Side-chain swaps in a minibinder against a viral endodeoxyribonuclease

The target was a putative crossover junction endodeoxyribonuclease from Prokaryotic dsDNA virus sp.: MSKVLRIDCPVVVLIPRKTKEPKKFRVNLNYTNNAHYLEYNKAKKLFKDMVEQILKDTGQDHIKFTKPVDVTAKLYKQSRRRSDKHNFIAANTKFLYDALTELGVLIDDNDDYVKMEVLHETEVDKDNPRVSYVFTERDEV

The starting design was a 69-residue minibinder: DLENLPFEEQEKEYLRLASNAKSITELSYVVSRVGRAYEKNKDSGSPDAAKFLELFMRLASKYMAAKEQ

Folding the sequences together gives this model.
Amino acid sequence: MSKVLRIDCPVVVLIPRKTKEPKKFRVNLNYTNNAHYLEYNKAKKLFKDMVEQILKDTGQDHIKFTKPVDVTAKLYKQSRRRSDKHNFIAANTKFLYDALTELGVLIDDNDDYVKMEVLHETEVDKDNPRVSYVFTERDEV
Amino acid sequence: DLENLPFEEQEKEYLRLASNAKSITELSYVVSRVGRAYEKNKDSGSPDAAKFLELFMRLASKYMAAKEQ
């Protein structure tokens, strides 16, 4: 029986601040490539915590892949404004794979354990921008 | 002192503050306060940490949706 994990990940991480608005950490390559090291690490850690909580809330915190997986990703944009979906998905996927590996959900995210990666056509969802993933464990003999 | 109350009482107050926020800026301050409450509870090993994270994620989503308008 093949294991399947489904998770929706945020495209912005809000970093709390004492007396100011939270800092918006945009999970896309343009932002992450230019972010200060401490901010980057804080955002990655908070993103991992959110992933762990989402898995618990959706009853998927017991899933551990022991075989290679295939992955699909679909970006839901906040607006119809043109954007490079690869900048969003690449950064979001890196944060997610690092989180899932650290949580023991994936053994590793190299070519041995993540096989097929498919990017779906983008869609607009103004109220819930996200990247939606499906991980499917392969049935290997 | 709000921080000394059981989680359910803190949650009730944070939801009240978010509902009564007169501006996106006021809402953002509530989001930050809840996020910091999460950090404090996580750092202290409190069993309430997960509950504060859930509340934080809920209010963050409300804040992000409001900024679009």

The binder's helix 2 lay along a lysine-rich target loop, from Pro16 to Pro22. Its helix 3 covered a hydrophobic patch around target Val12, Leu14, Leu46 and Met50, bordered by target Asp49 and Asp57. Each candidate was compared with the incumbent, the best design so far, initially the starting design. All structures and binding changes here were predicted by computation, not observed.

1. With Arg33Tyr, predicted target engagement was reduced relative to the incumbent. Neither side chain at this helix 2 position kept a steady hold on the target, so the contacts did not explain the decline.

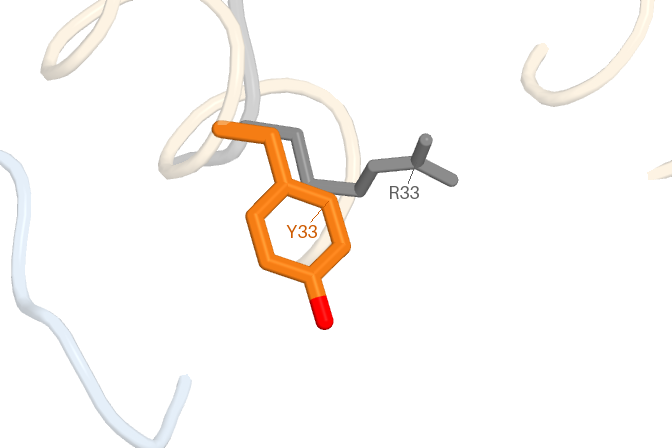
Arg33Tyr, with the old side chain gray and the new one orange; target residues, blue in these close-ups, are too distant to appear here. Here and below, any dashes link polar atoms that lie close in one sampled model; only those that persist from model to model count as bonds in the text.

2. Lys42Asn was predicted to weaken binding. On helix 2, the lysine had formed a salt bridge with target Asp49, despite the nearby positive charge of target Lys45. The shorter, neutral asparagine only grazed both. Losing the bridge probably outweighed any relief from repulsion.

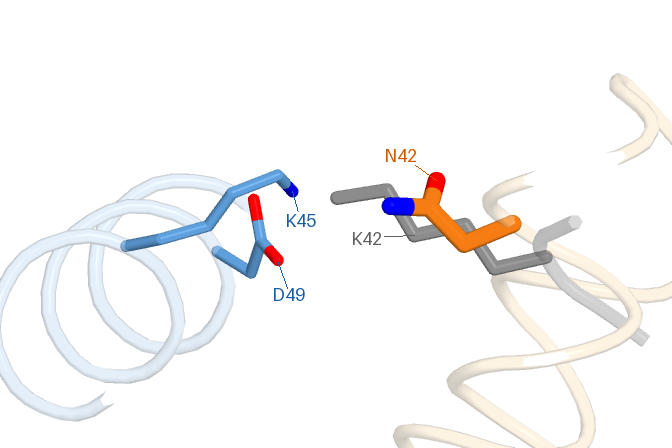
Lys42Asn beside target Lys45 and Asp49.

3. Under Leu53Ala, Met57Leu and Tyr63Ser, predicted affinity moved sharply downward, and no reliable pose emerged. In helix 3, Leu53 had rested against target Asp49, Met50 and Gln53, Met57 against target Met50, Gln53 and Ile54, and Tyr63 against target Leu14 and Lys24. Together the swaps probably removed too much packing surface.

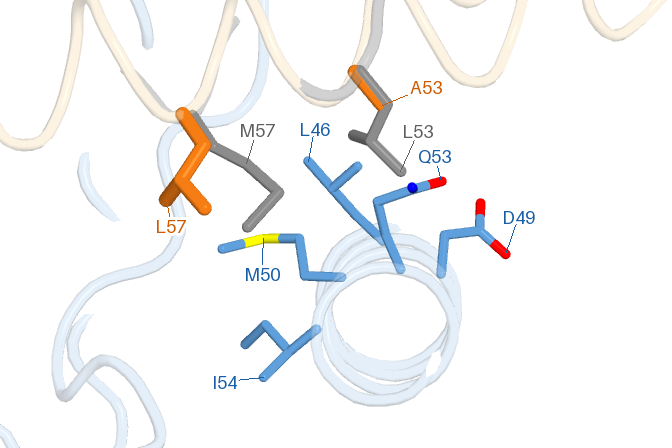
Met57Leu and Leu53Ala, laid onto the incumbent's pose, near target Asp49, Met50, Gln53 and Ile54.

4. Ser32Asp greatly reduced modelled engagement. This helix 2 serine had hydrogen-bonded to the backbone of target Arg17 and Lys20. Aspartate kept only the Arg17 bond, while pressing against target Pro16 and Pro22. A hydroxyl can both donate and accept hydrogen bonds, and a larger, charged group that only accepts probably suited this loop less well.

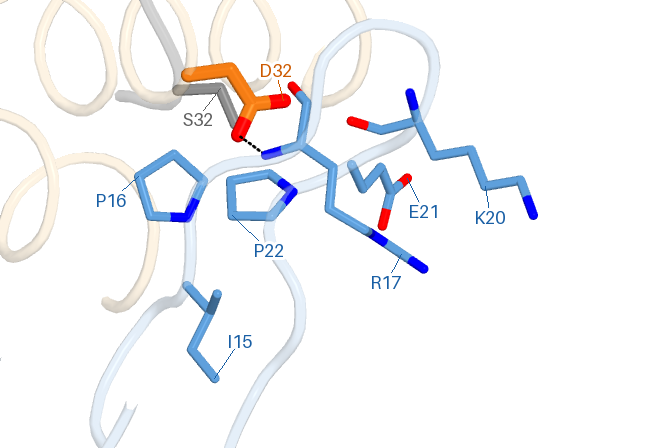
Ser32Asp beside target Pro16, Arg17, Lys20 and Pro22.

5. Glu39Met, Leu53Asn and Phe56Met were predicted to weaken binding severely, leaving the pose uncertain. Glu39, on helix 2, had hardly met the target, whereas Phe56, on helix 3, had covered target Leu14, Pro16 and Leu46. Losing that ring and making position 53 polar plausibly disrupted the hydrophobic contact, though no swap was isolated.

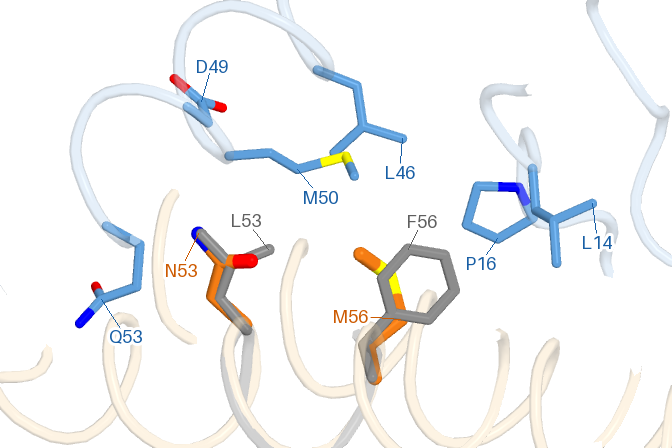
Leu53Asn and Phe56Met, laid onto the incumbent's pose, near target Leu14, Pro16, Leu46 and Met50.

6. Under Ser28Arg, Phe56Met and Ala60Phe, computed affinity fell steeply, with no dependable pose. Ser28 on helix 2 had sat against target Glu21, and Ala60 on helix 3 against target Leu14. Crowding at these small positions, loss of the Phe56 ring, or both could have been responsible.

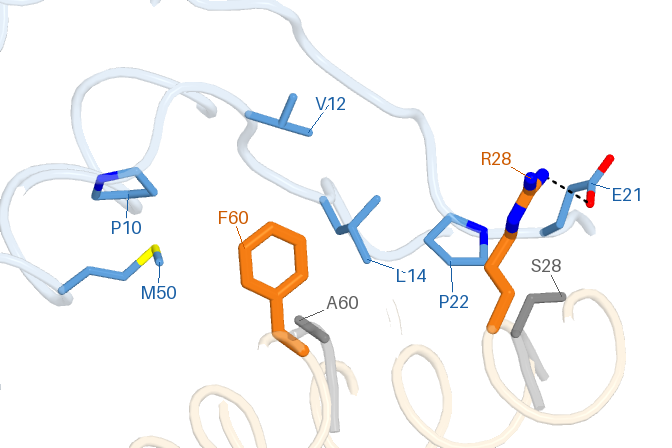
Ser28Arg and Ala60Phe, with target Val12, Leu14, Glu21 and Pro22.

7. Ser28Asn alone left predicted engagement far below the incumbent's. The binder could no longer be placed with confidence. Asparagine is only modestly larger than serine, which suggested a tight fit against target Glu21, or a particular need for the hydroxyl.

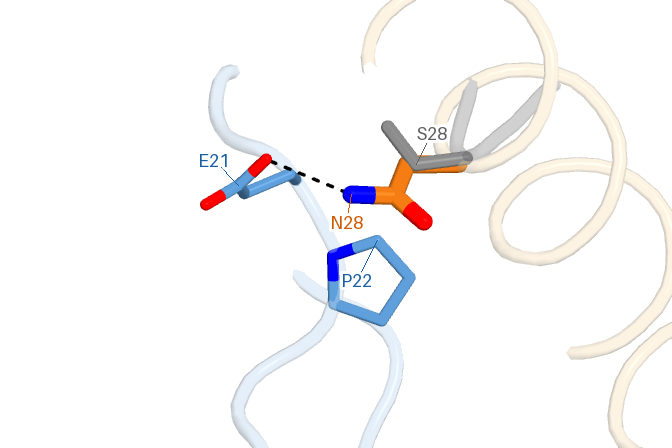
Ser28Asn beside target Glu21 and Pro22.

8. Lys42Ser weakened predicted binding. Serine made a hydrogen bond to target Lys45 but gave up the salt bridge to target Asp49. As with asparagine, a short neutral side chain apparently could not replace the charge pair.

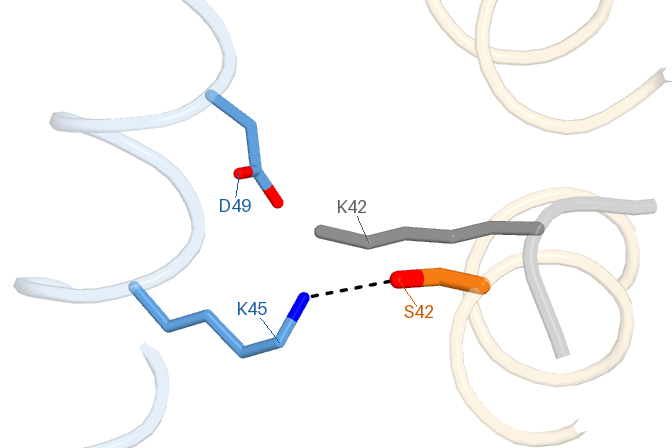
Lys42Ser beside target Lys45 and Asp49.

9. Under Glu54Arg, predicted affinity moved sharply upward. The glutamate on helix 3 had placed a negative charge near target Asp57. Arginine formed a salt bridge with that aspartate and also lay against target Gln53. Turning repulsion into attraction was the likely reason for the gain, and this candidate became the incumbent.

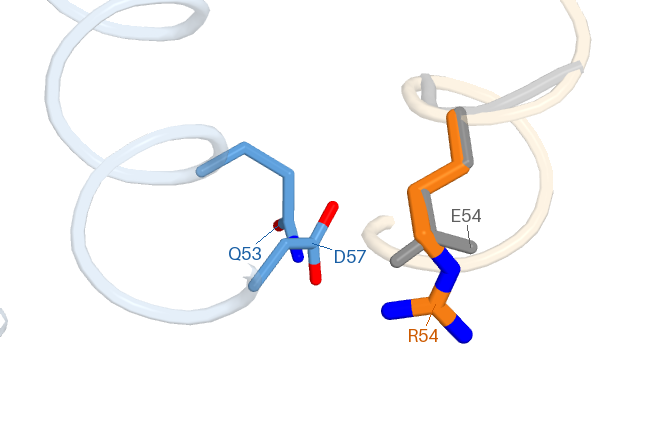
Glu54Arg beside target Gln53 and Asp57.

10. With Ala50Ser, modelled engagement was comparable to the incumbent's. Both side chains merely brushed target Gln53 from helix 3, so the added hydroxyl seemed to have little to do. The swap was not kept.

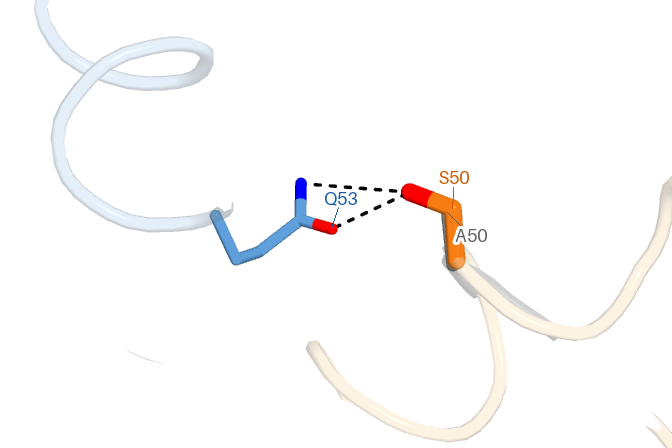
Ala50Ser near target Gln53.

11. Arg36Lys, Leu53Glu and Tyr63Lys were predicted to weaken binding greatly, and yielded no trustworthy pose. Arg36, on helix 2, had leaned on target Arg17 and Lys18. In the earlier pose, Glu53 would have faced target Asp49, and Lys63 would have neared target Lys24. Like charges replacing packing groups offered a plausible explanation.

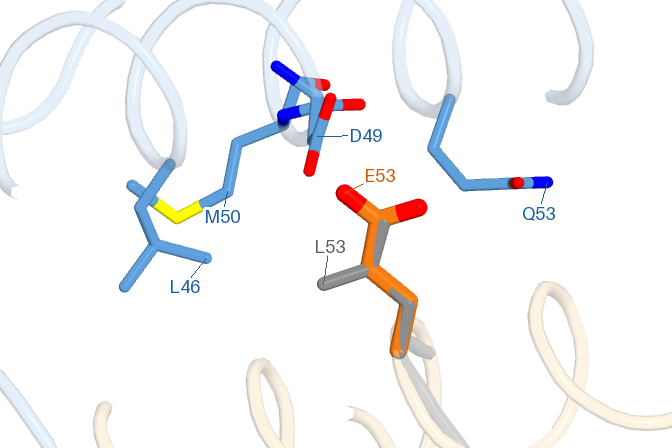
Leu53Glu, laid onto the incumbent's pose, near target Leu46, Asp49, Met50 and Gln53.

12. Under Thr25His, Met57His and Tyr63Thr, computed affinity dropped a long way, and the pose was again unresolved. Thr25, on helix 2, had only skimmed target Glu21. A polar ring against target Met50 and less cover for target Leu14 may both have hurt, but their effects could not be separated.

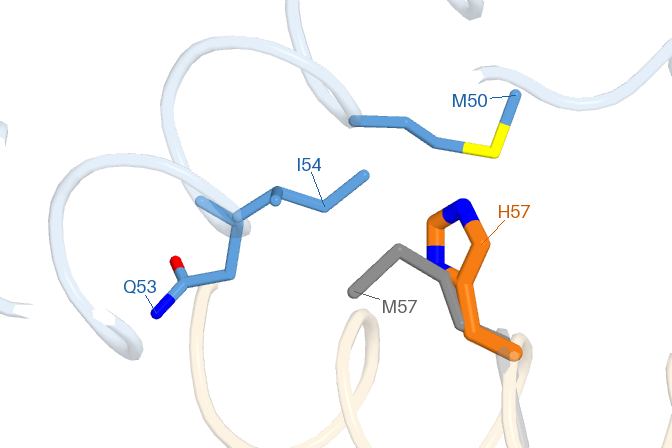
Met57His, laid onto the incumbent's pose, near target Met50, Gln53 and Ile54.

13. Ser28Glu, Tyr29Gln and Arg36Trp, all on helix 2, greatly reduced predicted engagement. Glu28 still touched target Glu21 and Pro22, now setting acid beside acid. Gln29 lost the tyrosine's packing against target Lys20 and Glu21, and Trp36 kept target Lys18 but not Arg17. Any of these could have contributed.

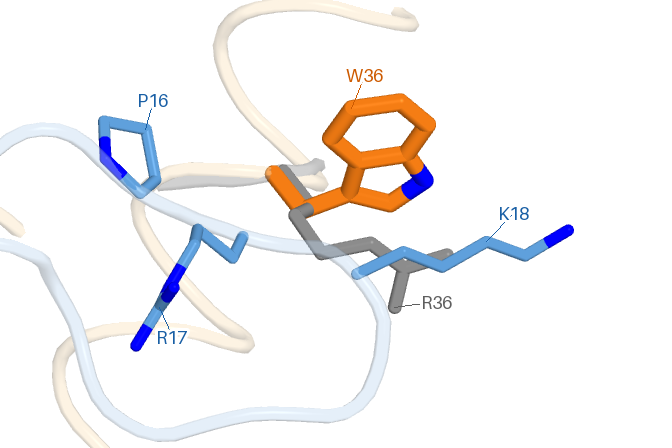
Arg36Trp beside target Pro16, Arg17 and Lys18.

14. Ser28Arg, this time alone, weakened modelled binding severely. Arginine did form a salt bridge with target Glu21. However, binder Tyr29 lost contact with target Lys20, Ser32 lost its bond to the target Arg17 backbone, and Tyr38 left target Leu46. As with asparagine, extra bulk seemed to unsettle helix 2, even with a complementary charge.

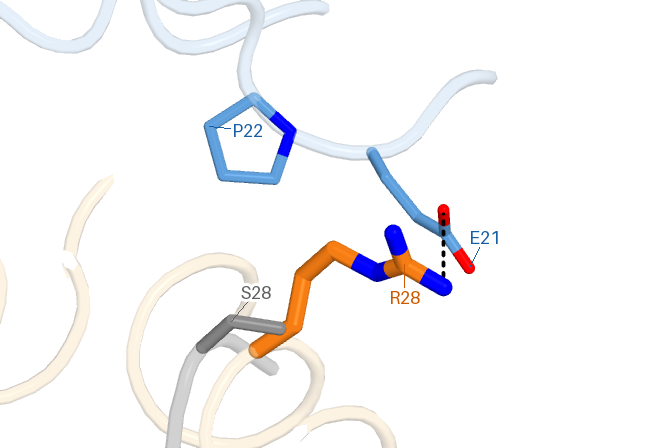
Ser28Arg beside target Glu21 and Pro22.

15. Under Arg36Trp, Arg54His and Tyr63Glu, predicted affinity moved far downward. Trp36 again retained only target Lys18. His54 lost the salt bridge to target Asp57, and Glu63 scarcely reached target Leu14. The lost bridge and aromatic packing were reasonable suspects, while tryptophan's own effect remained unknown.

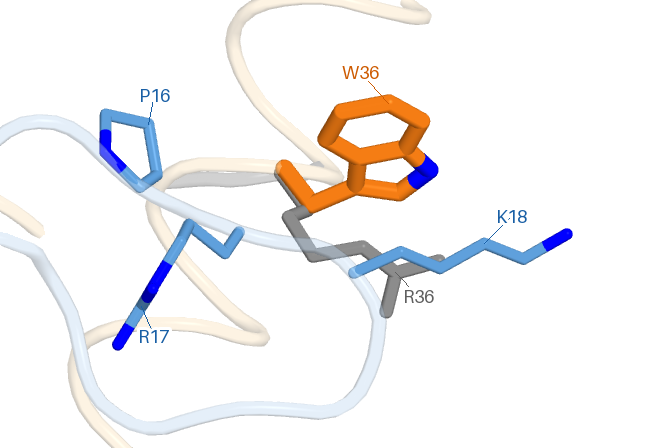
Arg36Trp alongside target Pro16, Arg17 and Lys18.

16. With Arg36Tyr, predicted engagement improved, making this candidate the incumbent. Tyrosine stayed against target Lys18 but let go of target Arg17. Elsewhere, binder Ser28 gained a hydrogen bond to target Glu21, while helix 3 lost some packing. Removing a positive charge beside this basic loop may have helped, though the contacts alone did not settle the cause.

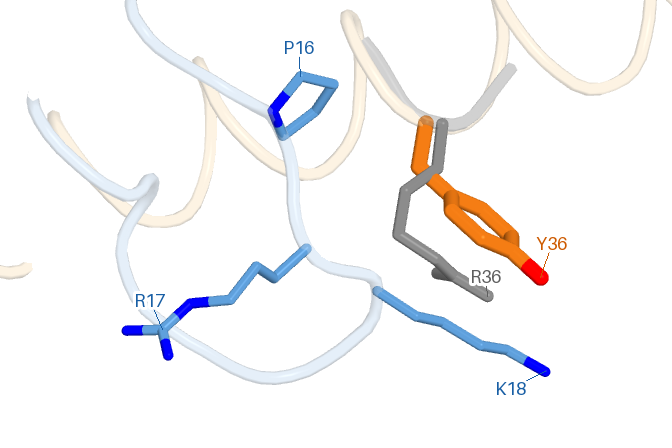
Arg36Tyr beside target Pro16, Arg17 and Lys18.

17. Met64Leu had essentially no predicted effect on binding. Near the end of helix 3, leucine kept methionine's packing against target Val12 and its backbone hydrogen bond to target Gln78, and also reached target Leu14. Either hydrophobic side chain appeared adequate, and methionine stayed.

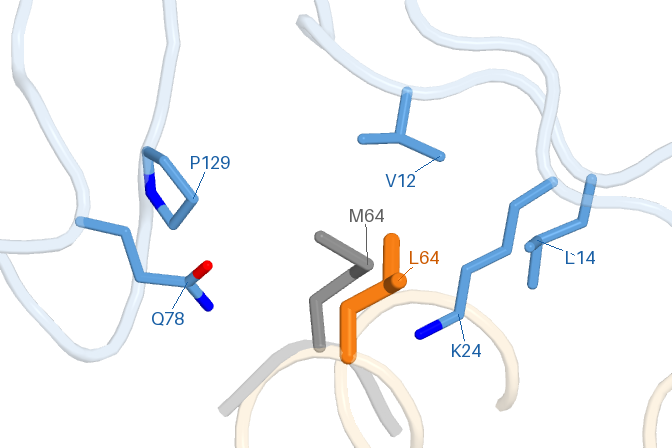
Met64Leu near target Val12, Leu14 and Gln78.

18. Under Ser61Lys, Lys67Leu and Glu68Ala, all on helix 3, computed affinity moved upward, and the swaps were kept. Lys61 lightly touched target Asp127 and Asn128, where serine had made no steady contact. Leu67 removed a positive charge near target Lys24, and Ala68 rested against target Lys126, whereas glutamate had met target Gln78. Reduced repulsion may have helped, but no single swap could be credited.

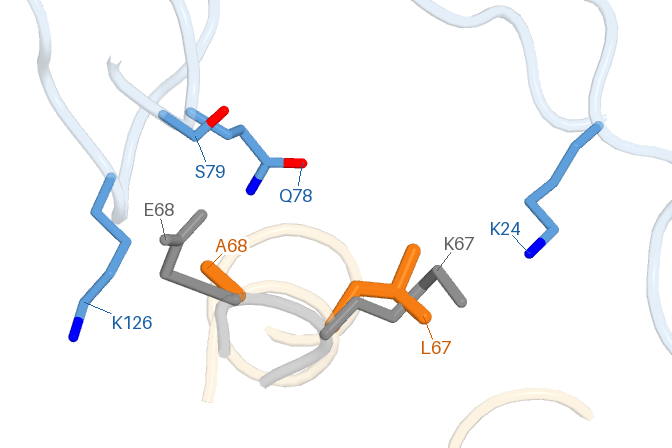
Glu68Ala and Lys67Leu near target Lys24, Gln78 and Lys126.

That candidate was the overall best, carrying Arg36Tyr, Glu54Arg, Ser61Lys, Lys67Leu and Glu68Ala. It was predicted to bind far better than the starting design, with a confidently modelled interface.

The final sequence was: DLENLPFEEQEKEYLRLASNAKSITELSYVVSRVGYAYEKNKDSGSPDAAKFLRLFMRLAKKYMAALAQ

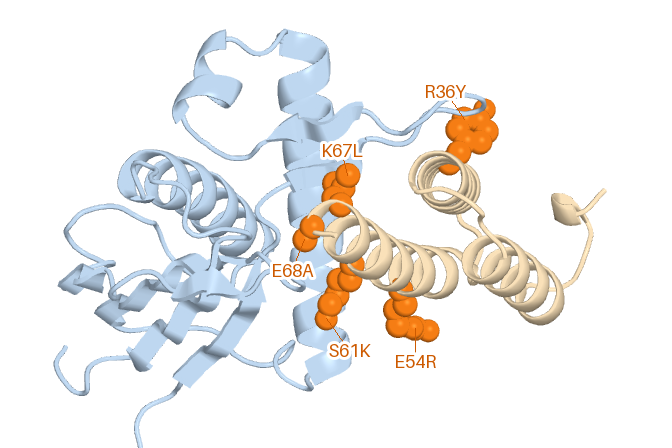
The final complex, with the target pale blue, the binder pale orange and the side chains that differ from the start as orange spheres.

Against this target, the predictions favored positive side chains facing its aspartates: binder Lys42 opposite target Asp49, and Arg54 opposite target Asp57. Along the target's basic loop, they favored small serines at binder positions 28 and 32, and tyrosine over arginine at 36. Binder Tyr29 also packed against that loop, while Tyr38 met target Leu46 and Asp49.

Over the hydrophobic patch, the predictions favored keeping binder Leu53, Phe56, Met57 and Tyr63, although these were only ever swapped in combination. Methionine or leucine served at 64. The grouping of binder Lys61, Leu67 and Ala68 was favored as a set. The models argued against larger side chains at 28, aspartate at 32, short neutral residues at 42, an acid facing target Asp57, and combined swaps that shrank the hydrophobic face or made it polar.